Mutational analysis of a minibinder against the toxin RelE

The target was the toxin RelE from Ruminococcus. Its binding site spanned a helical face, where hydrophobic side chains lay among acidic ones, and the edge of a neighboring strand.

Target sequence: MSYRILITETAVNDMDNIYEYIAYHLKEPEIAADLMDRLEISISSLDEMPFKFREYEVEPWRSKSMHIMPVGNYVVLYTPNEDRQVVTVNRVFYGGMDIPNQM

Starting binder, 91 residues: MSRAELKAELRRLAAMIAAADDRRVRRALFLLYAIKQNELEELEDGDDDDDDDDDGEGVLSQPAVMFFLQVLKLYAKRDREEAEKARRRAQ

Here is the predicted structure of the unmutated complex.
Amino acid sequence: MSYRILITETAVNDMDNIYEYIAYHLKEPEIAADLMDRLEISISSLDEMPFKFREYEVEPWRSKSMHIMPVGNYVVLYTPNEDRQVVTVNRVFYGGMDIPNQM
Amino acid sequence: MSRAELKAELRRLAAMIAAADDRRVRRALFLLYAIKQNELEELEDGDDDDDDDDDGEGVLSQPAVMFFLQVLKLYAKRDREEAEKARRRAQ
């Protein structure tokens, strides 16, 4: 049984902002495109084994079953719901960010 | 709206998104695309009568977002071509 994947508008905005930063501020559009490819593949993989990545250890997100999936230098924060068979991708951050302040 | 009409509207929106130069216009068009994609999925997969998710504001389906990411990759190609032109002119 596979999970249905939903993505928040905030997570889409995160990815759009990351693309803009890498492509325009860093002037590396090919690196930005490669990251988008890897995000697509990694997010799509959550339909099969959404619990294989560890929970984010900082409260209150740990209590909400927030999971963290690394993709290059970025992390994808998502919440699987086994009862509903849904995975919701909540945010995408650069791995060096202070994630509690960004949420 | 019929399945055929939704598919035609999605093609029209995709063309507009690919042509958009303004990031805010592109995002507005993508959100409309995502709404129409959700409607098409409901027609093709039947209803979502056991859908008890918070599928209210702010949640988009995977196919809509995968299209969004493909559009960003097309923009990377265009941005690279513009950067190459700028280098040639600077020489």

All structures and effects on binding were computed predictions, not measurements. Each step mutated the best binder so far, called the incumbent, and only improvements were carried forward.

Step 1 introduced L72R in the binder's third helix. Leu72 lay against target Tyr19 and Met36, with a backbone hydrogen bond to Tyr19. Predicted affinity was lower than the incumbent's. The variant could not be placed reliably on the target, perhaps because a charged group suited this hydrophobic patch poorly.

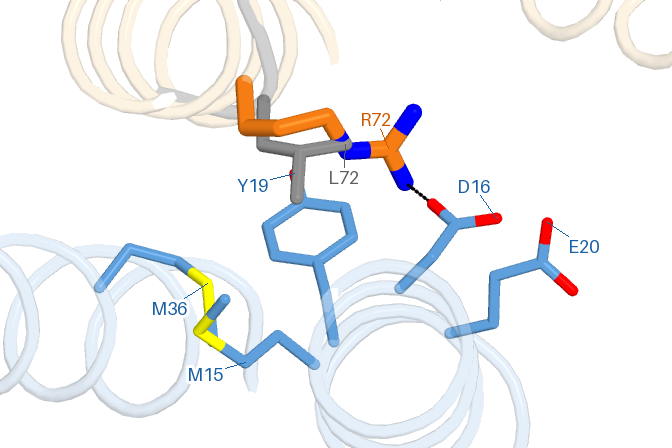
L72R near target Tyr19 and Met36, with the old side chain gray, the new one orange and target residues blue. Each close-up shows one of several predicted models, with close polar atoms joined by dashes; only those that persist from model to model count as bonds in the text.

Step 2 replaced the same leucine with neutral, polar glutamine, L72Q. The variant likely ranked below the incumbent as a binder. Again no dependable complex emerged, suggesting that the loss of leucine's nonpolar surface mattered even without an added charge.

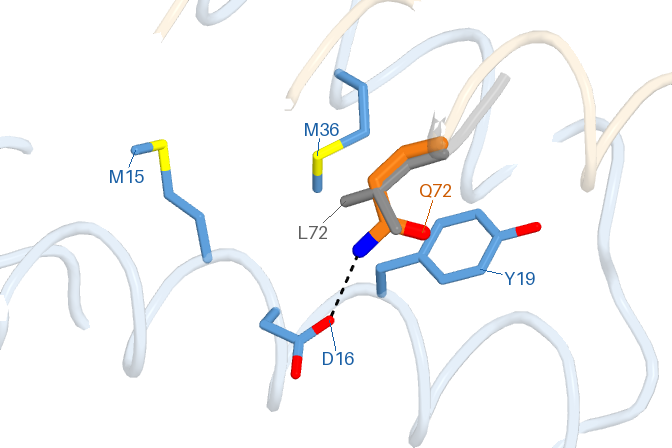
L72Q among target Met15, Asp16, Tyr19 and Met36.

In step 3, Q70E changed a glutamine that only grazed target Glu40. Modelled binding strength seemed level with the incumbent's. The glutamate brought a like charge near Glu40, but this position was apparently peripheral enough to tolerate it.

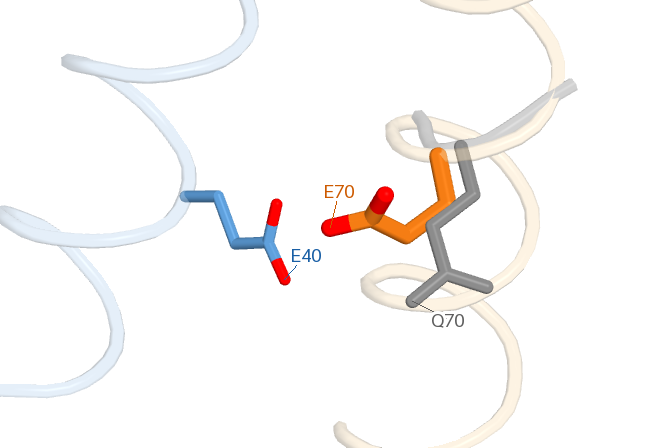
Q70E beside target Glu40.

Step 4 made D53L in the binder's long loop, where Asp53 formed a salt bridge with target Arg4 and touched Leu6. Predicted engagement was comparable to the incumbent's. Leucine merely brushed Arg4, so the salt bridge had probably contributed little.

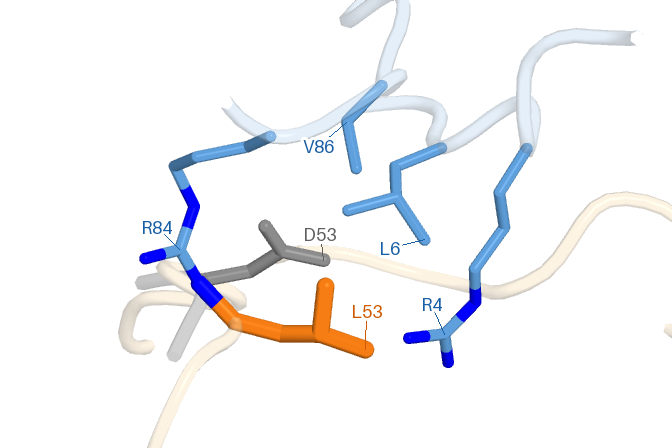
D53L near target Arg4 and Leu6.

Step 5 combined G58Q in the loop with M66F in the third helix. Gly58 shared a backbone hydrogen bond with target Glu9, and Met66 rested on target Glu40. The predicted grip tightened, and both mutations entered the incumbent. Gln58 kept the backbone bond and added packing against Glu9, while Phe66 reached target Ile43 as well as Glu40. The larger side chains plausibly buried more surface, although neither could be credited alone.

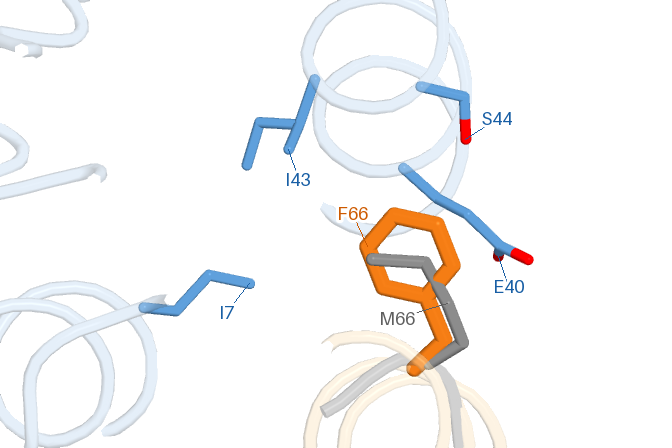
M66F with target Ile7, Glu40, Ile43 and Ser44.

Step 6 tried L72R on this new incumbent, whose Leu72 still touched target Tyr19 and Met36. The mutation was predicted to impair binding. Arginine stayed against Tyr19 but left Met36, forming salt bridges with target Asp16 and Glu20, while binder Arg23 lost its own bridge to Asp16. The mutation apparently gave up hydrophobic packing to compete for charges that already had a partner.

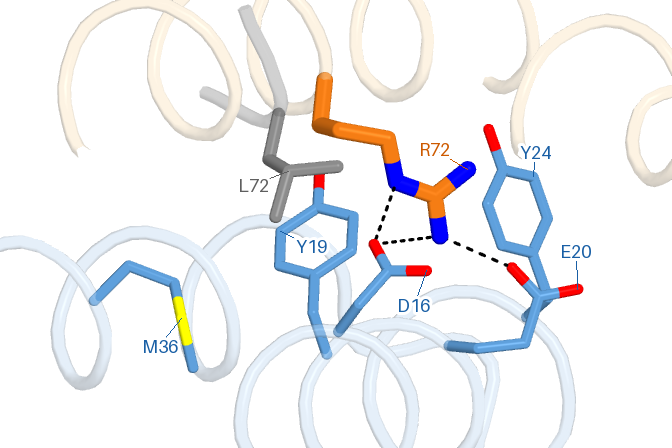
L72R with target Asp16, Tyr19, Glu20 and Met36.

Step 7 paired L72R with V59Q, at a loop valine lying on target Leu6. Computed affinity was lower than the incumbent's. Gln59 preserved that contact, whereas Arg72 again left Met36 and took Asp16 from binder Arg23. The resemblance to step 6 made arginine the likelier cause.

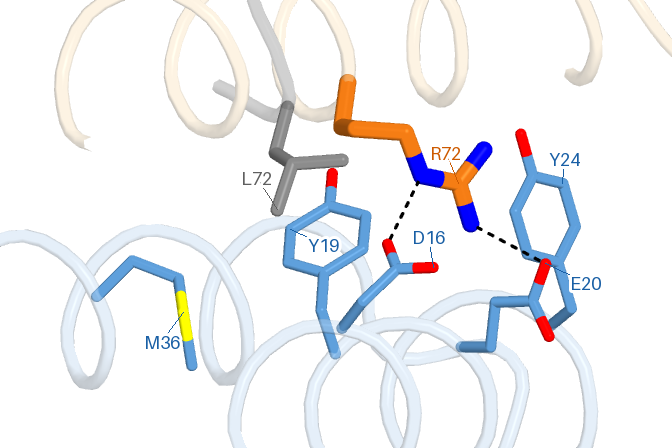
L72R in the V59Q double mutant, near target Asp16, Tyr19, Glu20 and Met36.

Step 8 paired L72R with L60Y. Leu60, in the loop, was hydrogen-bonded backbone to backbone with Ile7 of the target strand. The variant was predicted to rank far below the incumbent. No reliable binding geometry was found, so contacts could not explain why the pair fared worse than L72R alone.

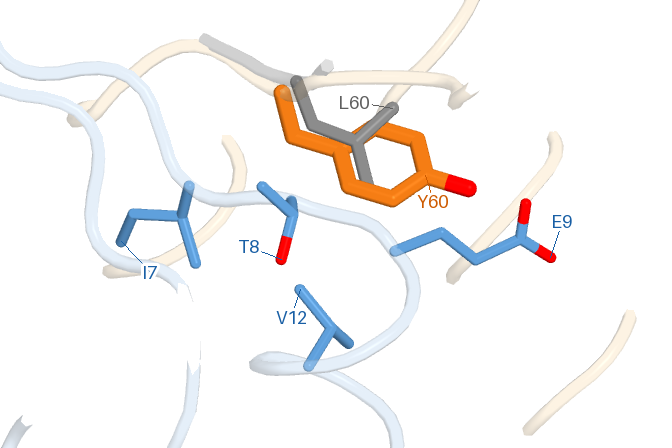
L60Y beside target Ile7, Thr8, Glu9 and Val12.

Step 9 enlarged two third-helix residues with F66W and L69Y. Phe66 touched target Glu40 and Ile43, and Leu69 touched target Met15 and Glu40. Modelled binding seemed weaker than the incumbent's. Trp66 found no lasting contact, Tyr69 kept only Glu40, and binder Leu72 lost its hydrogen bond to target Tyr19. Together, the bulky rings may have kept the helix from seating closely.

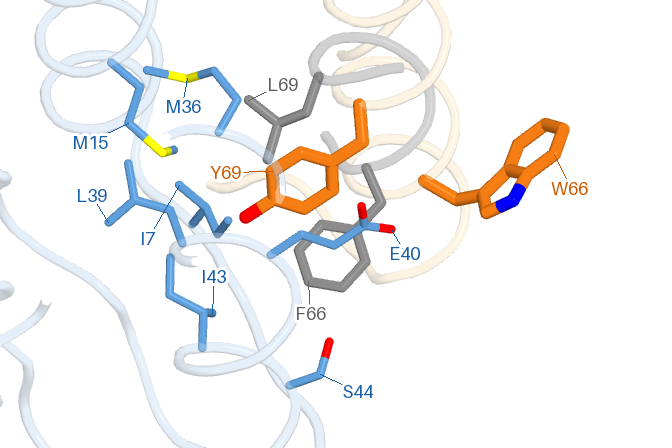
F66W and L69Y facing target Met15, Met36, Glu40 and Ile43.

Step 10 made D79M farther along that helix, where Asp79 lay against target Tyr24 and hydrogen-bonded to it. Predicted engagement improved, and the variant became the incumbent. Methionine gave up the hydrogen bond but contacted target Ala23, Tyr24 and Pro29. This largely nonpolar corner probably suited a longer, uncharged side chain.

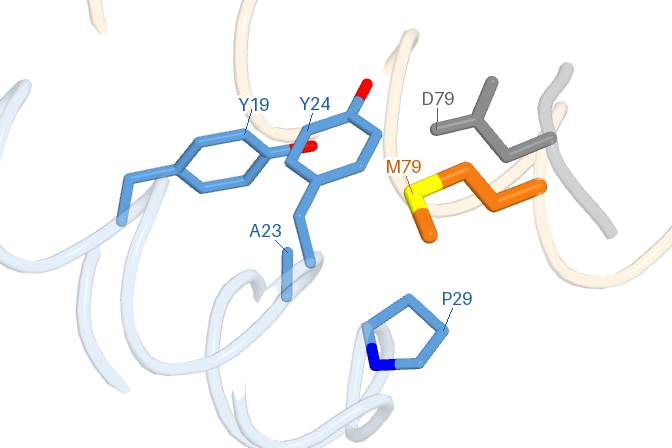
D79M with target Ala23, Tyr24 and Pro29.

Step 11 combined Q62N and K73Y, both in the third helix. Gln62 touched target Ile5, while Lys73 lay along target Ala33 and Met36 and formed a salt bridge with Asp37. The predicted grip loosened greatly, and the binder's placement became uncertain. Tyrosine could not supply the lost positive charge, and asparagine had less reach than glutamine; either or both might have been responsible.

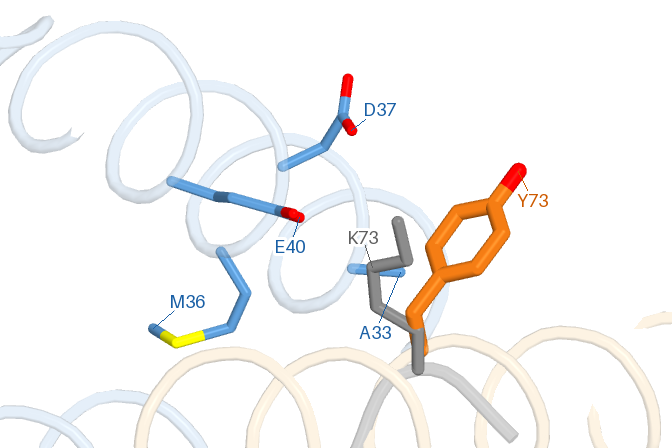
K73Y near target Ala33, Met36, Asp37 and Glu40.

In step 12, L69V shortened the leucine that touched target Met15 and Glu40. The mutation was predicted to improve binding and was retained. Valine contacted target Met36 and Glu40. Elsewhere, binder Leu60 gained packing against target Glu9 and Val12, although binder Phe66 lost Glu40 and Ile43. A smaller residue here may have let the binder settle more comfortably, consistent with step 9.

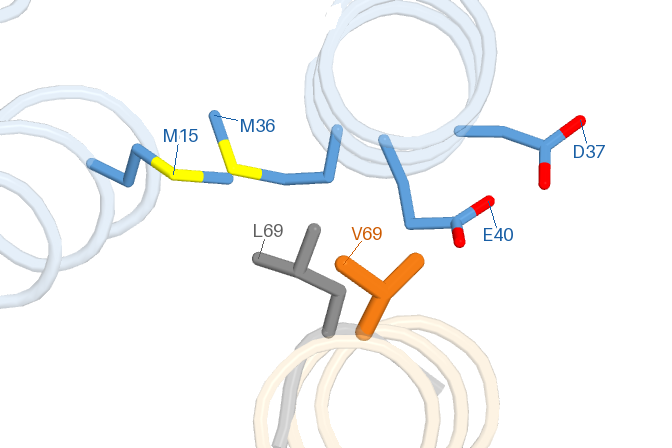
L69V among target Met15, Met36 and Glu40.

Step 13 introduced V65A and L72P into the third helix. Val65 rested on target Ile7, and Leu72 on target Tyr19 and Met36. Predicted affinity was far lower than the incumbent's, and no trustworthy complex was obtained. Both mutations removed hydrophobic surface, and proline probably distorted the helix too, but their effects were not separated.

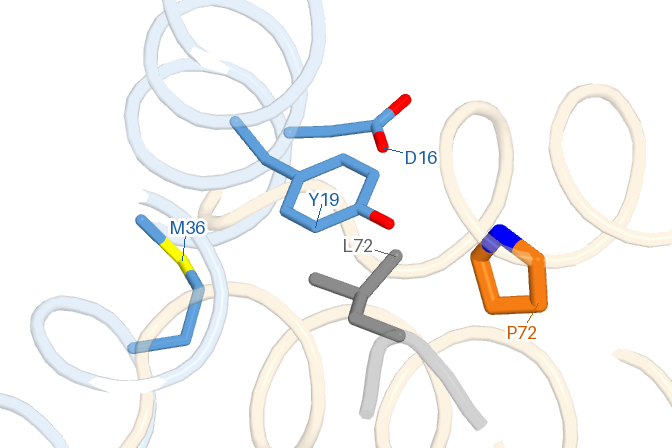
L72P laid onto the earlier design's pose, near target Asp16, Tyr19 and Met36.

Step 14 tested Q62A. In this incumbent, Gln62 touched target Ile5 and hydrogen-bonded to target Ser44. The variant was expected to rank far below the incumbent as a binder. Alanine still touched Ile5 and formed a backbone hydrogen bond with it, but the bond to Ser44 was gone. Glutamine's value probably lay in a polar side chain long enough to link the target's strand and helix.

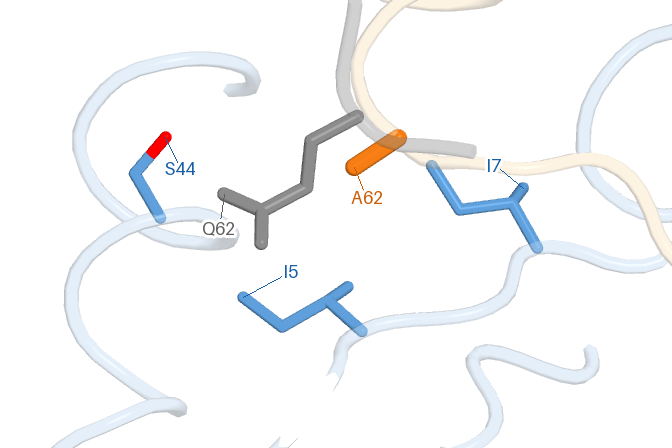
Q62A with target Ile5, Ile7 and Ser44.

Step 15 made R80K at a third-helix arginine that lay against target Glu30 in a salt bridge. Computed binding strength seemed level with the incumbent's, so arginine stayed. Lysine reproduced the contacts, suggesting that either positive side chain would serve.

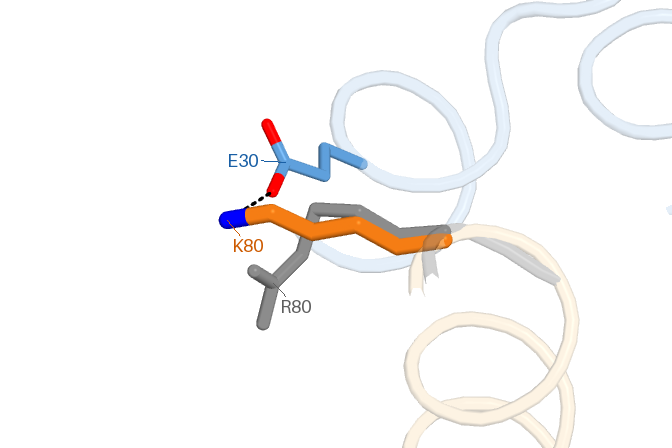
R80K beside target Glu30.

Step 16 combined L60Y and M79Q. Leu60 held its backbone bond to target Ile7 and touched Glu9 and Val12, while Met79 covered target Ala23, Tyr24 and Pro29. Predicted engagement improved, and both mutations were kept. Tyr60 preserved leucine's contacts, and Gln79 stayed against Tyr24 and Pro29 while hydrogen-bonding to the backbone of Ala23. That bond may have helped, though neither mutation was tested alone. Tyrosine at position 60 was evidently acceptable in this setting, despite step 8.

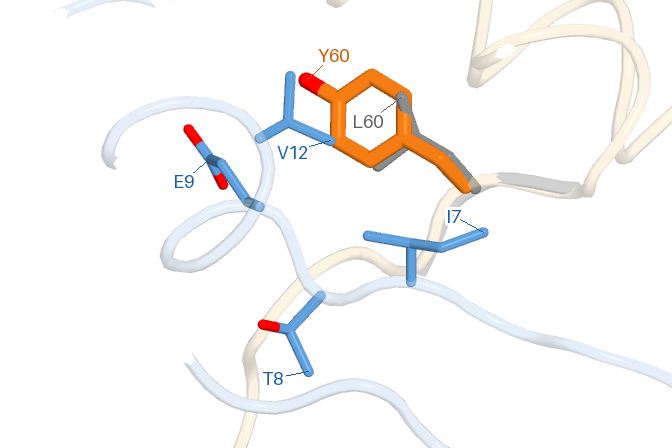
L60Y in the M79Q double mutant, with target Ile7, Glu9 and Val12.

This variant was the best overall. It differed from the start by G58Q, L60Y, M66F, L69V and D79Q, and was predicted to bind far better, with a confidently modelled interface.

Final binder: MSRAELKAELRRLAAMIAAADDRRVRRALFLLYAIKQNELEELEDGDDDDDDDDDGEQVYSQPAVFFFVQVLKLYAKRQREEAEKARRRAQ

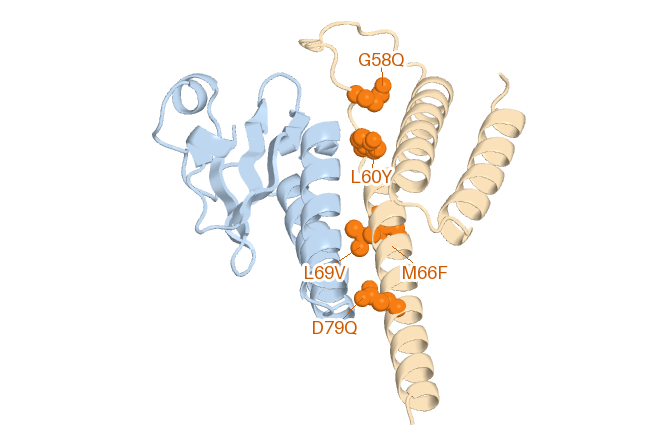
The final complex, with the target pale blue, the binder pale orange and side chains that differ from the start as orange spheres.

Taken together, the predictions favored a binder that laid one helix across RelE's helical face and paired a loop backbone with target Ile7 and Glu9. The clearest side-chain preferences were hydrophobic Leu72 against target Tyr19 and Met36, and long, polar Gln62 between target Ile5 and Ser44. Binder position 69 did best with compact valine, and position 79 with a longer, uncharged residue against target Tyr24 and Pro29. Binder Gln58, Tyr60 and Phe66 were favored only as members of pairs.

Around this core, binder Arg23, Arg26 and Arg27 met target Asp16, Lys73 met target Asp37, and either arginine or lysine at position 80 met target Glu30. The predictions argued against polar or charged residues at 72, trimming Gln62 to alanine, and enlarging 66 and 69 together. On the evidence of double mutants alone, they also discouraged proline at 72 and tyrosine in place of Lys73.